Client: The target is thioredoxin: MWQRITITMGGSVVYIKSEEQFNEIIGAGKPVVIDFTATWCGPCQRIAPFFEELSTKYPSVTFVKVDVDEMDTISGNCGVRCMPTFLVYKDGKAQADGRLEGASPDALEELVKKFA

The starting nanobody, numbered sequentially along its chain, is: EVQLVESGGGLVQPGGSLRLSCAASGRTDSLTAMAWFRQAPGQEREFVAGIILIGDLKLYADSVRGRFTNSRDNSKNTLYLQMNSLRAEDTAVYYCAAGEPLSRKRIRNPNLYDYWGQGTLVTVSS

Predicted complex (target, then binder):
Amino acid sequence: MWQRITITMGGSVVYIKSEEQFNEIIGAGKPVVIDFTATWCGPCQRIAPFFEELSTKYPSVTFVKVDVDEMDTISGNCGVRCMPTFLVYKDGKAQADGRLEGASPDALEELVKKFA
Amino acid sequence: EVQLVESGGGLVQPGGSLRLSCAASGRTDSLTAMAWFRQAPGQEREFVAGIILIGDLKLYADSVRGRFTNSRDNSKNTLYLQMNSLRAEDTAVYYCAAGEPLSRKRIRNPNLYDYWGQGTLVTVSS
């Protein structure tokens, strides 16, 4: 039995396609970690596989990606000034100690652990 | 506390070329984008070209694509606009702007830039 179990590392990351979807997710009751990203951002692309990995490791947290070109209103309202930026929402509110700027895997995992 | 100084404007014949420079000084390390805007008499300022500094993403207005090239040096202190194949409709005061817009859409919006130069006049006339 155990030898036949294949762990599929499919991403559980939600890609935001609308403001309505975003608002529903941040209000749904679980902590939310948001990855603000862009296709032209090298550091963002390099950390993306690790962000996906964390989404399977910490199922108590909802992992979300926001593309700043697709969802510029969301990124603007969240005060995104560099990339990648990671923000944590809990109970519909951005957490003051839930902001990380830059592509540090260790810092990102520490951020997720804090709210998991 | 960022100062921007444009130079390189002047009178040129149609089909000619000019290179504009924008020297930035002060506390430039928080800037995420720099751009060129232009304003003809009686018109609103319009986006010409811009750079999102992270990733070196260069963007152009449709009216100048293929004719103008935006660039900067390694120090990130000077933004250049190489203008080729100039036309009469390119006549305007050209402004350098700097600030924190972080998307393809936002970089084109003049209201999102905190710092502006005083402008340099480009006249294209035979």

Consultant: The structures are computed models, so every effect on binding is a prediction rather than a measurement.

Client: The first variant is L102V in CDR3, where leucine lies against the target's Val80, Arg81 and Cys82. What happens?

Consultant: Predicted binding is improved, and this becomes the template, the design we build on. Valine keeps Val80 and Arg81 and trades Cys82 for Met83. Elsewhere, the binder's Thr32, Ile54 and Lys105 now reach the target's Cys82, Pro43 and Asp72, respectively. A shorter hydrophobic side chain may let the whole nanobody settle closer.

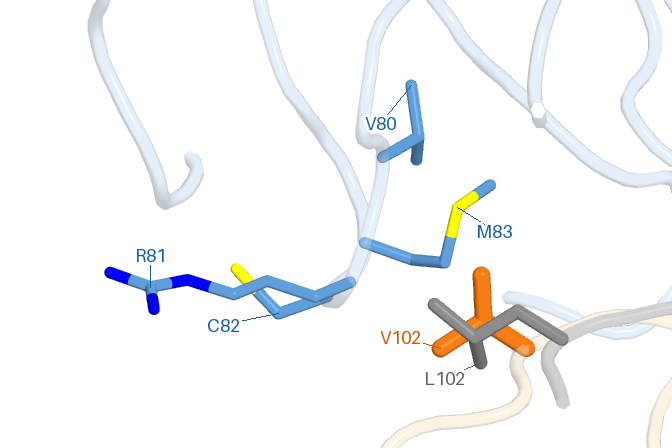
L102V beside target Val80, Arg81, Cys82 and Met83, with the old side chain gray, the new one orange and target residues blue. Dashes in these pictures mark polar contacts in a single prediction; only those that persist from model to model count as bonds in the text.

Client: What about I54V in CDR2? That isoleucine touches the target's Trp40 and Pro43.

Consultant: Predicted binding is essentially unchanged, so the template keeps Ile54. Valine holds both contacts and adds the target's Met83. Both side chains are branched and nonpolar, and isoleucine's extra carbon seems dispensable here.

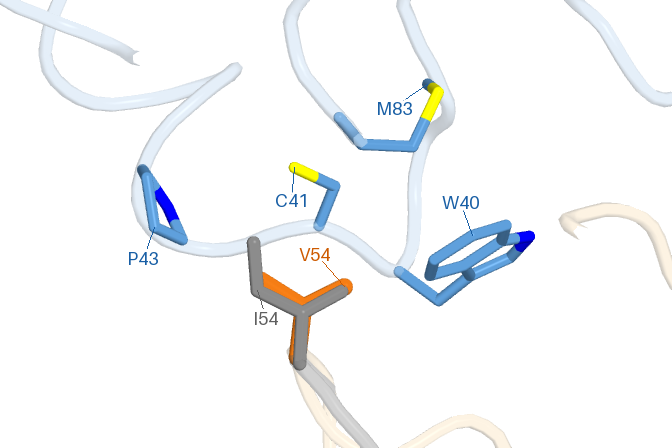
I54V with target Trp40, Cys41, Pro43 and Met83.

Client: And R106K? This CDR3 arginine rests on the target's Asp72, forming a salt bridge and a hydrogen bond to its backbone.

Consultant: Predicted affinity decreases sharply, and the model no longer places the nanobody reliably. Arg106 stays. Lysine keeps the charge, but it is shorter and lacks the flat guanidinium group that can donate hydrogen bonds in several directions. Charge alone appears insufficient.

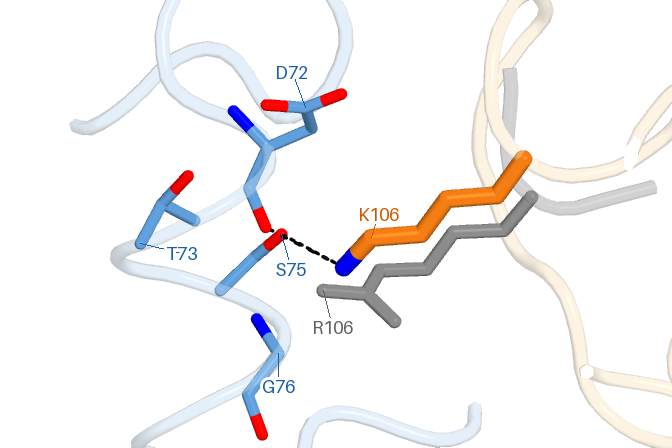
R106K near target Asp72, Thr73, Ser75 and Gly76.

Client: How does V102A fare? The valine sits against the target's Val80, Arg81 and Met83.

Consultant: It is predicted to weaken binding greatly, with no dependable docking arrangement, and is dropped. Alanine's lone methyl group probably leaves this patch underfilled, so shortening the side chain helps only up to a point.

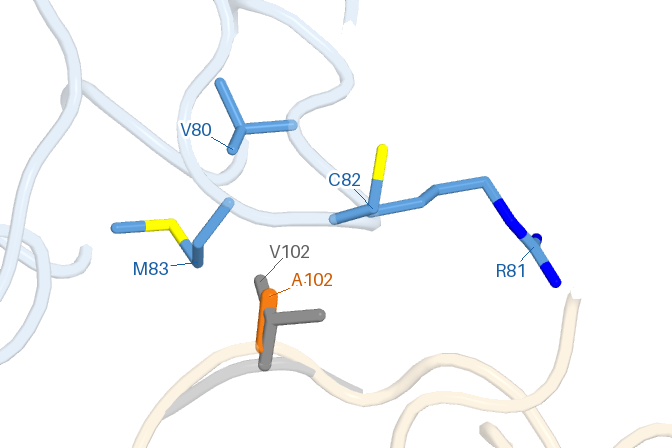
V102A beside target Val80, Arg81, Cys82 and Met83.

Client: Suppose V102E and R106V come together. The valine meets the target's Val80, Arg81 and Met83, and the arginine holds its Asp72.

Consultant: The pair is predicted to destabilize the complex severely, leaving its geometry uncertain, and neither change is kept. Glutamate would put a charge against largely nonpolar groups, while valine at 106 cannot form a salt bridge. Either could be responsible.

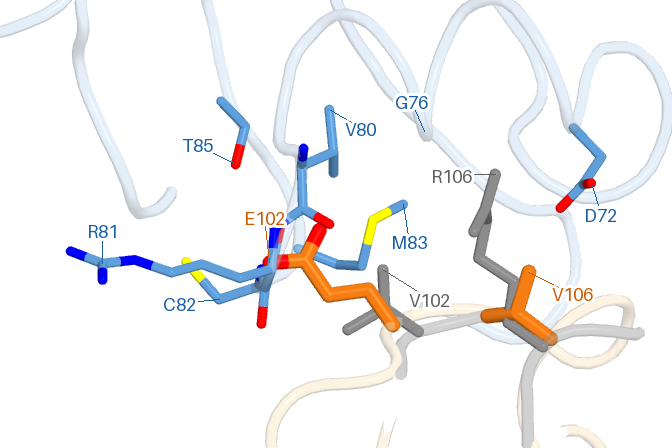
V102E and R106V laid onto the earlier design's pose, with target Asp72, Gly76, Val80, Arg81, Cys82, Met83 and Thr85.

Client: What does I54A do, given the isoleucine's contacts with the target's Trp40 and Pro43?

Consultant: Predicted affinity is far lower, and no convincing complex emerges, so Ile54 remains. Since valine is tolerated, the position probably needs enough hydrocarbon to reach those tryptophan and proline rings, and alanine falls short.

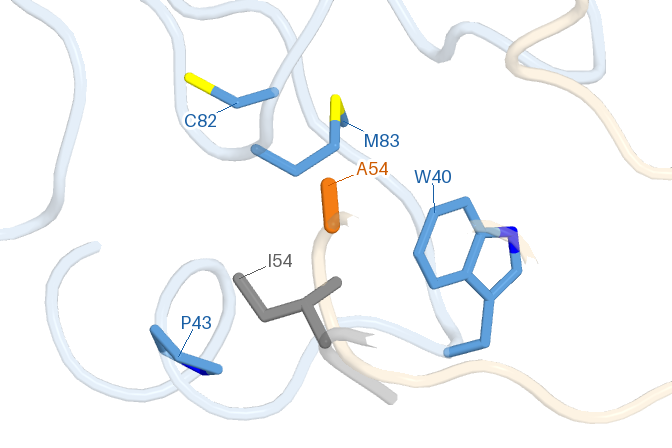
I54A with target Trp40, Pro43, Cys82 and Met83.

Client: Next is E100Q in CDR3. In the template, the glutamate leans on the target's Arg81.

Consultant: This change is predicted to strengthen binding and joins the template. Glutamine keeps the contact and adds a hydrogen bond to Arg81. Removing a negative charge beside arginine may seem odd, but the starting design's salt bridge is already absent from the template. A neutral amide may offer a polar partner that costs less to pull out of water.

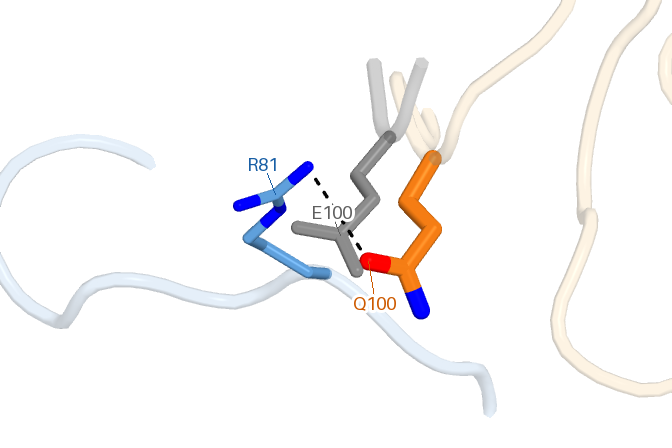
E100Q beside target Arg81.

Client: What about T32S in CDR1 together with I54V? The threonine touches the target's Cys82, and the isoleucine now touches its Trp40, Pro43 and Met83.

Consultant: Predicted affinity increases substantially, and both changes enter the template. Ser32 hydrogen-bonds to the backbone of the target's Arg81, Val54 rests on its Cys41 and Pro43, and the binder's Val102 picks up Cys82. Losing threonine's methyl may let the hydroxyl approach the backbone. I54V alone makes little difference in an earlier template, which hints at serine, but T32S is not tested separately and the two may cooperate.

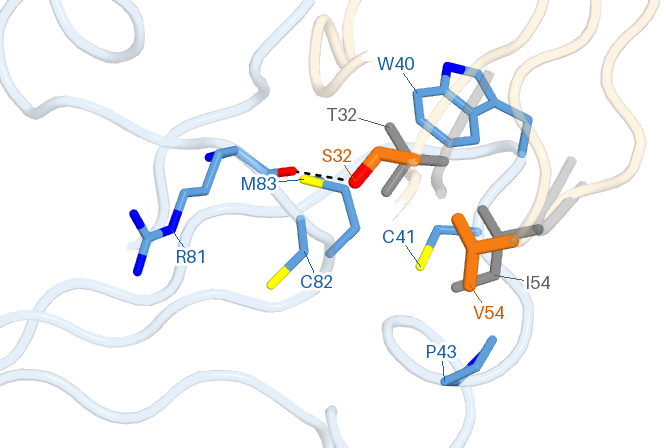
I54V and T32S with target Trp40, Cys41, Pro43, Arg81, Cys82 and Met83.

Client: How about R106G? The arginine still has its salt bridge and backbone hydrogen bond with the target's Asp72.

Consultant: Predicted binding is reduced, so Arg106 is retained. Glycine only grazes Asp72, and a hydrogen bond gained between the binder's Gln100 and the target's Arg81 does not make up for it. Losing arginine's polar grip is the likely cost. The contacts don't explain why lysine, in an earlier template, fares worse than glycine does here.

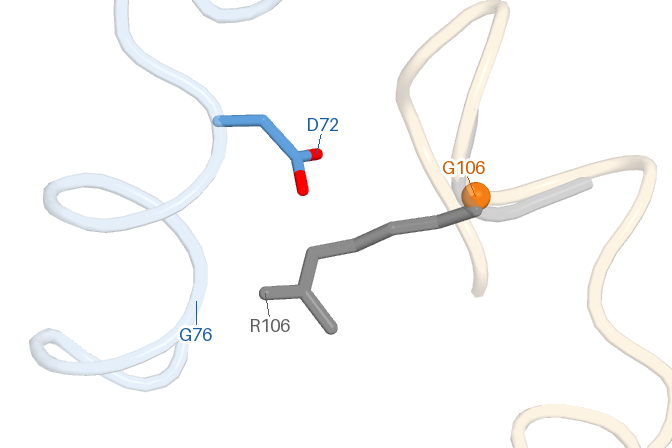
R106G near target Asp72 and Gly76.

Client: And V102I? Valine currently contacts the target's Val80, Arg81, Cys82 and Met83.

Consultant: Predicted affinity is lower, and the template keeps valine. Isoleucine reaches the target's Trp40 but gives up Cys82. As with leucine, an extra carbon may be more than this spot comfortably holds.

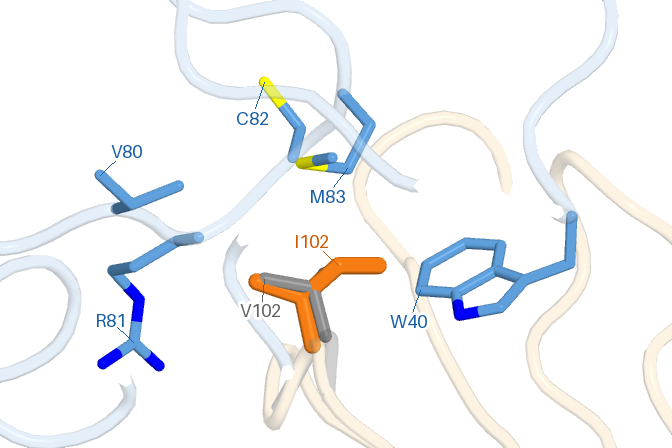
V102I among target Trp40, Val80, Arg81, Cys82 and Met83.

Client: What if Q100R accompanies V102I? The glutamine lies on the target's Arg81, and the valine on its stretch from Val80 to Met83.

Consultant: Together they are predicted to weaken binding, and both are set aside. Arg100 still touches the target's Arg81, bringing positive charges close together. Ile102 keeps valine's partners and adds Trp40. Repulsion is plausible, but V102I is unfavorable by itself, so the arginine's share is unclear.

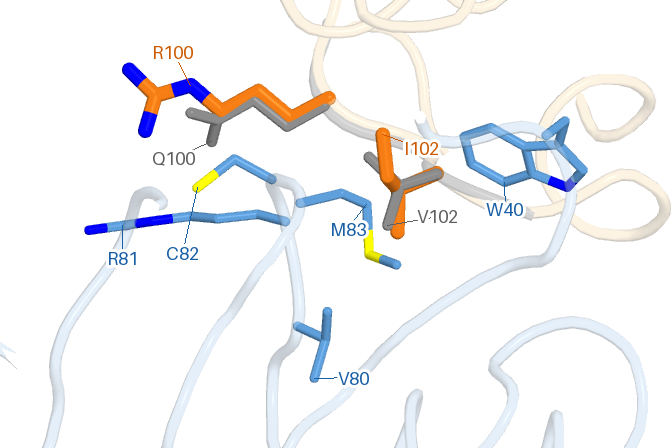
V102I and Q100R with target Trp40, Val80, Arg81, Cys82 and Met83.

Client: Then V102W, replacing the same valine against the target's Val80 through Met83?

Consultant: Predicted affinity decreases steeply, so Val102 stays. Tryptophan keeps Val80 and Arg81, reaches the target's Val68 and Ser75, and hydrogen-bonds to the Val80 backbone, but loses Cys82 and Met83. The binder's Gln100 also leaves Arg81, and its Ser103 loses both Val68 and a hydrogen bond to Asp72. The bulky ring seems to win its contacts by displacing its neighbors.

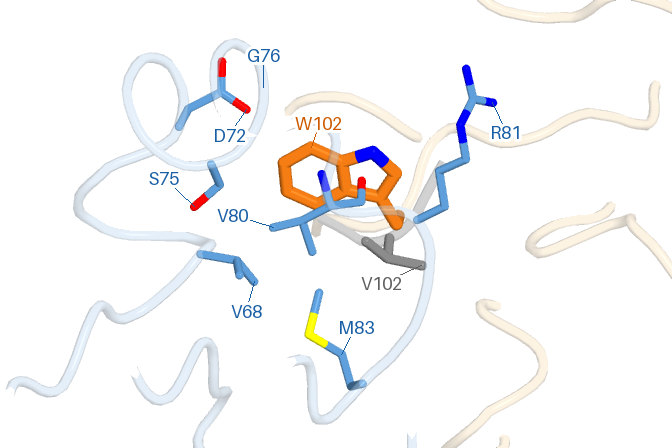
V102W with target Val68, Asp72, Ser75, Gly76, Val80, Arg81 and Met83.

Client: Consider L57Y in CDR2 with R106G. The leucine rests on the target's Trp40, and the arginine bonds to its Asp72.

Consultant: Predicted binding is greatly reduced, and the template stands. Tyr57 still touches Trp40, but Gly106 makes no lasting target contact and the binder's Ser103 loses its hydrogen bond to Asp72. R106G alone costs less, suggesting that tyrosine adds to the penalty in this pairing, though its own contact doesn't reveal why.

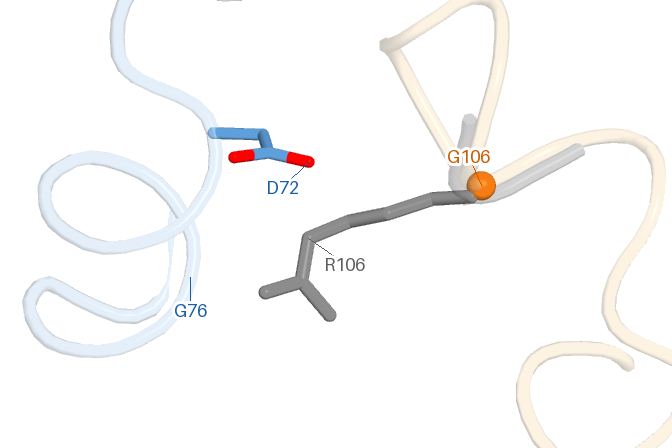
R106G, one of this variant's changes, near target Asp72 and Gly76.

Client: What happens with S103D? This CDR3 serine touches the target's Val68 and hydrogen-bonds to its Asp72.

Consultant: It is predicted to destabilize the complex strongly, and the nanobody finds no trustworthy placement. Ser103 is kept. Aspartate would replace a hydrogen-bond donor with a negative charge near the target's Asp69 and Asp72, so repulsion is a likely cause.

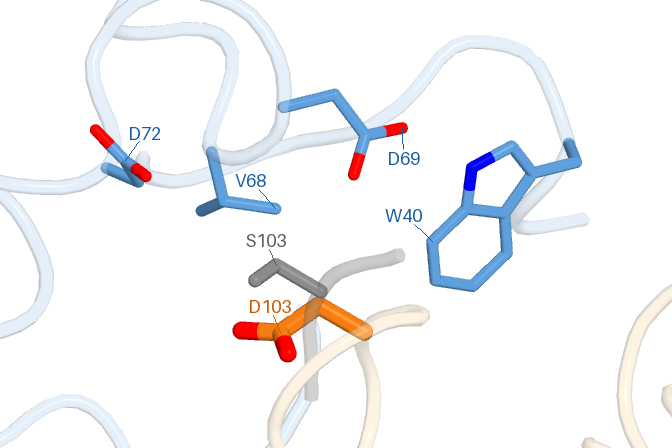
S103D with target Trp40, Val68, Asp69 and Asp72.

Client: And S32T with R104G? The serine bonds to the backbone of the target's Arg81. The CDR3 arginine lies against its Asp69, with a salt bridge and a backbone hydrogen bond.

Consultant: Predicted affinity is much lower, with no well-defined complex, and neither change carries forward. Glycine removes the salt bridge and may loosen the loop, while threonine may disturb the hydrogen bond at 32. Earlier templates dock with Thr32, which casts suspicion on R104G, but this variant cannot separate them.

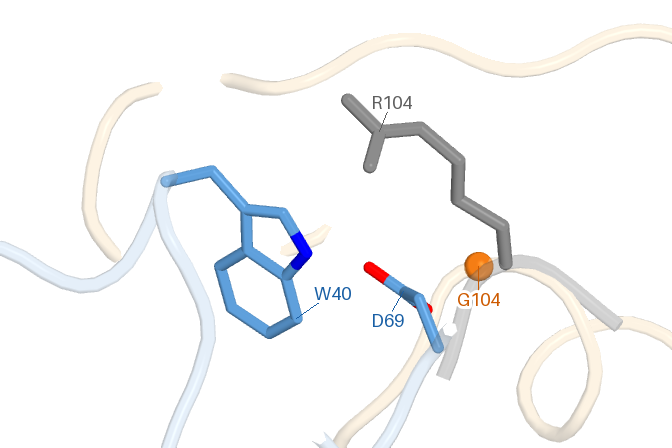
R104G, one of this variant's changes, near target Trp40 and Asp69.

Client: What about S32D, at the serine that hydrogen-bonds to the backbone of the target's Arg81?

Consultant: That is predicted to weaken binding drastically, leaving the docking unresolved, so serine remains. A nearby arginine might seem to invite an acid, but serine's partner is the backbone. Aspartate is larger, charged and unable to donate a hydrogen bond as a hydroxyl does, any of which could spoil the fit.

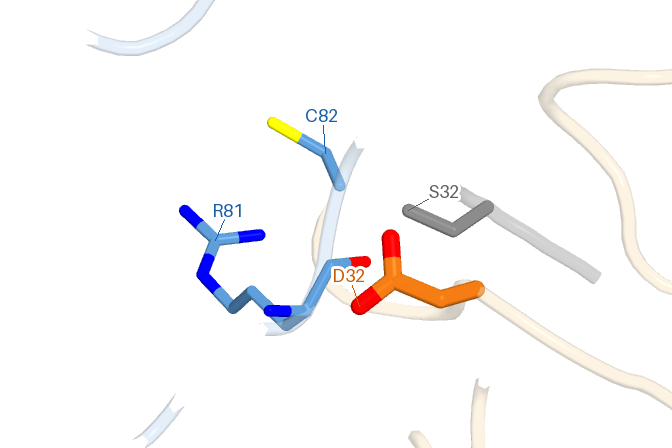
S32D beside target Arg81 and Cys82.

Client: Which design is best overall?

Consultant: The template carrying T32S, I54V, E100Q and L102V. Its predicted affinity is far higher than the starting design's, and its interface is modeled with confidence. Its sequence is: EVQLVESGGGLVQPGGSLRLSCAASGRTDSLSAMAWFRQAPGQEREFVAGIILVGDLKLYADSVRGRFTNSRDNSKNTLYLQMNSLRAEDTAVYYCAAGQPVSRKRIRNPNLYDYWGQGTLVTVSS

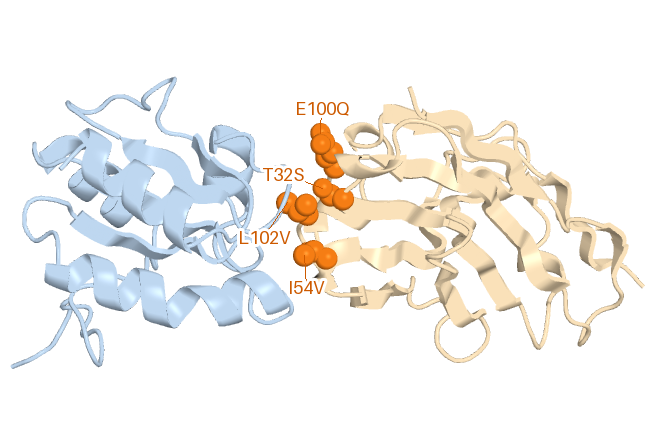
The whole final complex, with the target pale blue, the binder pale orange and side chains that differ from the start as orange spheres.

Client: So what does this target want from a binder?

Consultant: The predictions favor compact hydrophobic side chains beside a set of polar anchors. Against the target's Val80 through Met83, binder position 102 does best with valine: alanine seems too small, and leucine, isoleucine and especially tryptophan too large. Position 54 takes valine or isoleucine near the target's Pro43, while the binder's Ile52 and Leu57 cover Trp40, though Ile52 is never varied.

At the target's Arg81, the models favor neutral polar partners, with serine at binder position 32 bonding to the backbone and glutamine at 100 alongside. The target's acidic Asp69 and Asp72 suit positive charges and hydrogen-bond donors: binder Arg104 pairs with Asp69, and Ser103, Lys105 and Arg106 converge on Asp72, with the clearest evidence for arginine at 106.

The predictions argue against aspartate at 32 or 103, alanine at 54 or 102, extra bulk at 102, and replacing Arg106, even with lysine.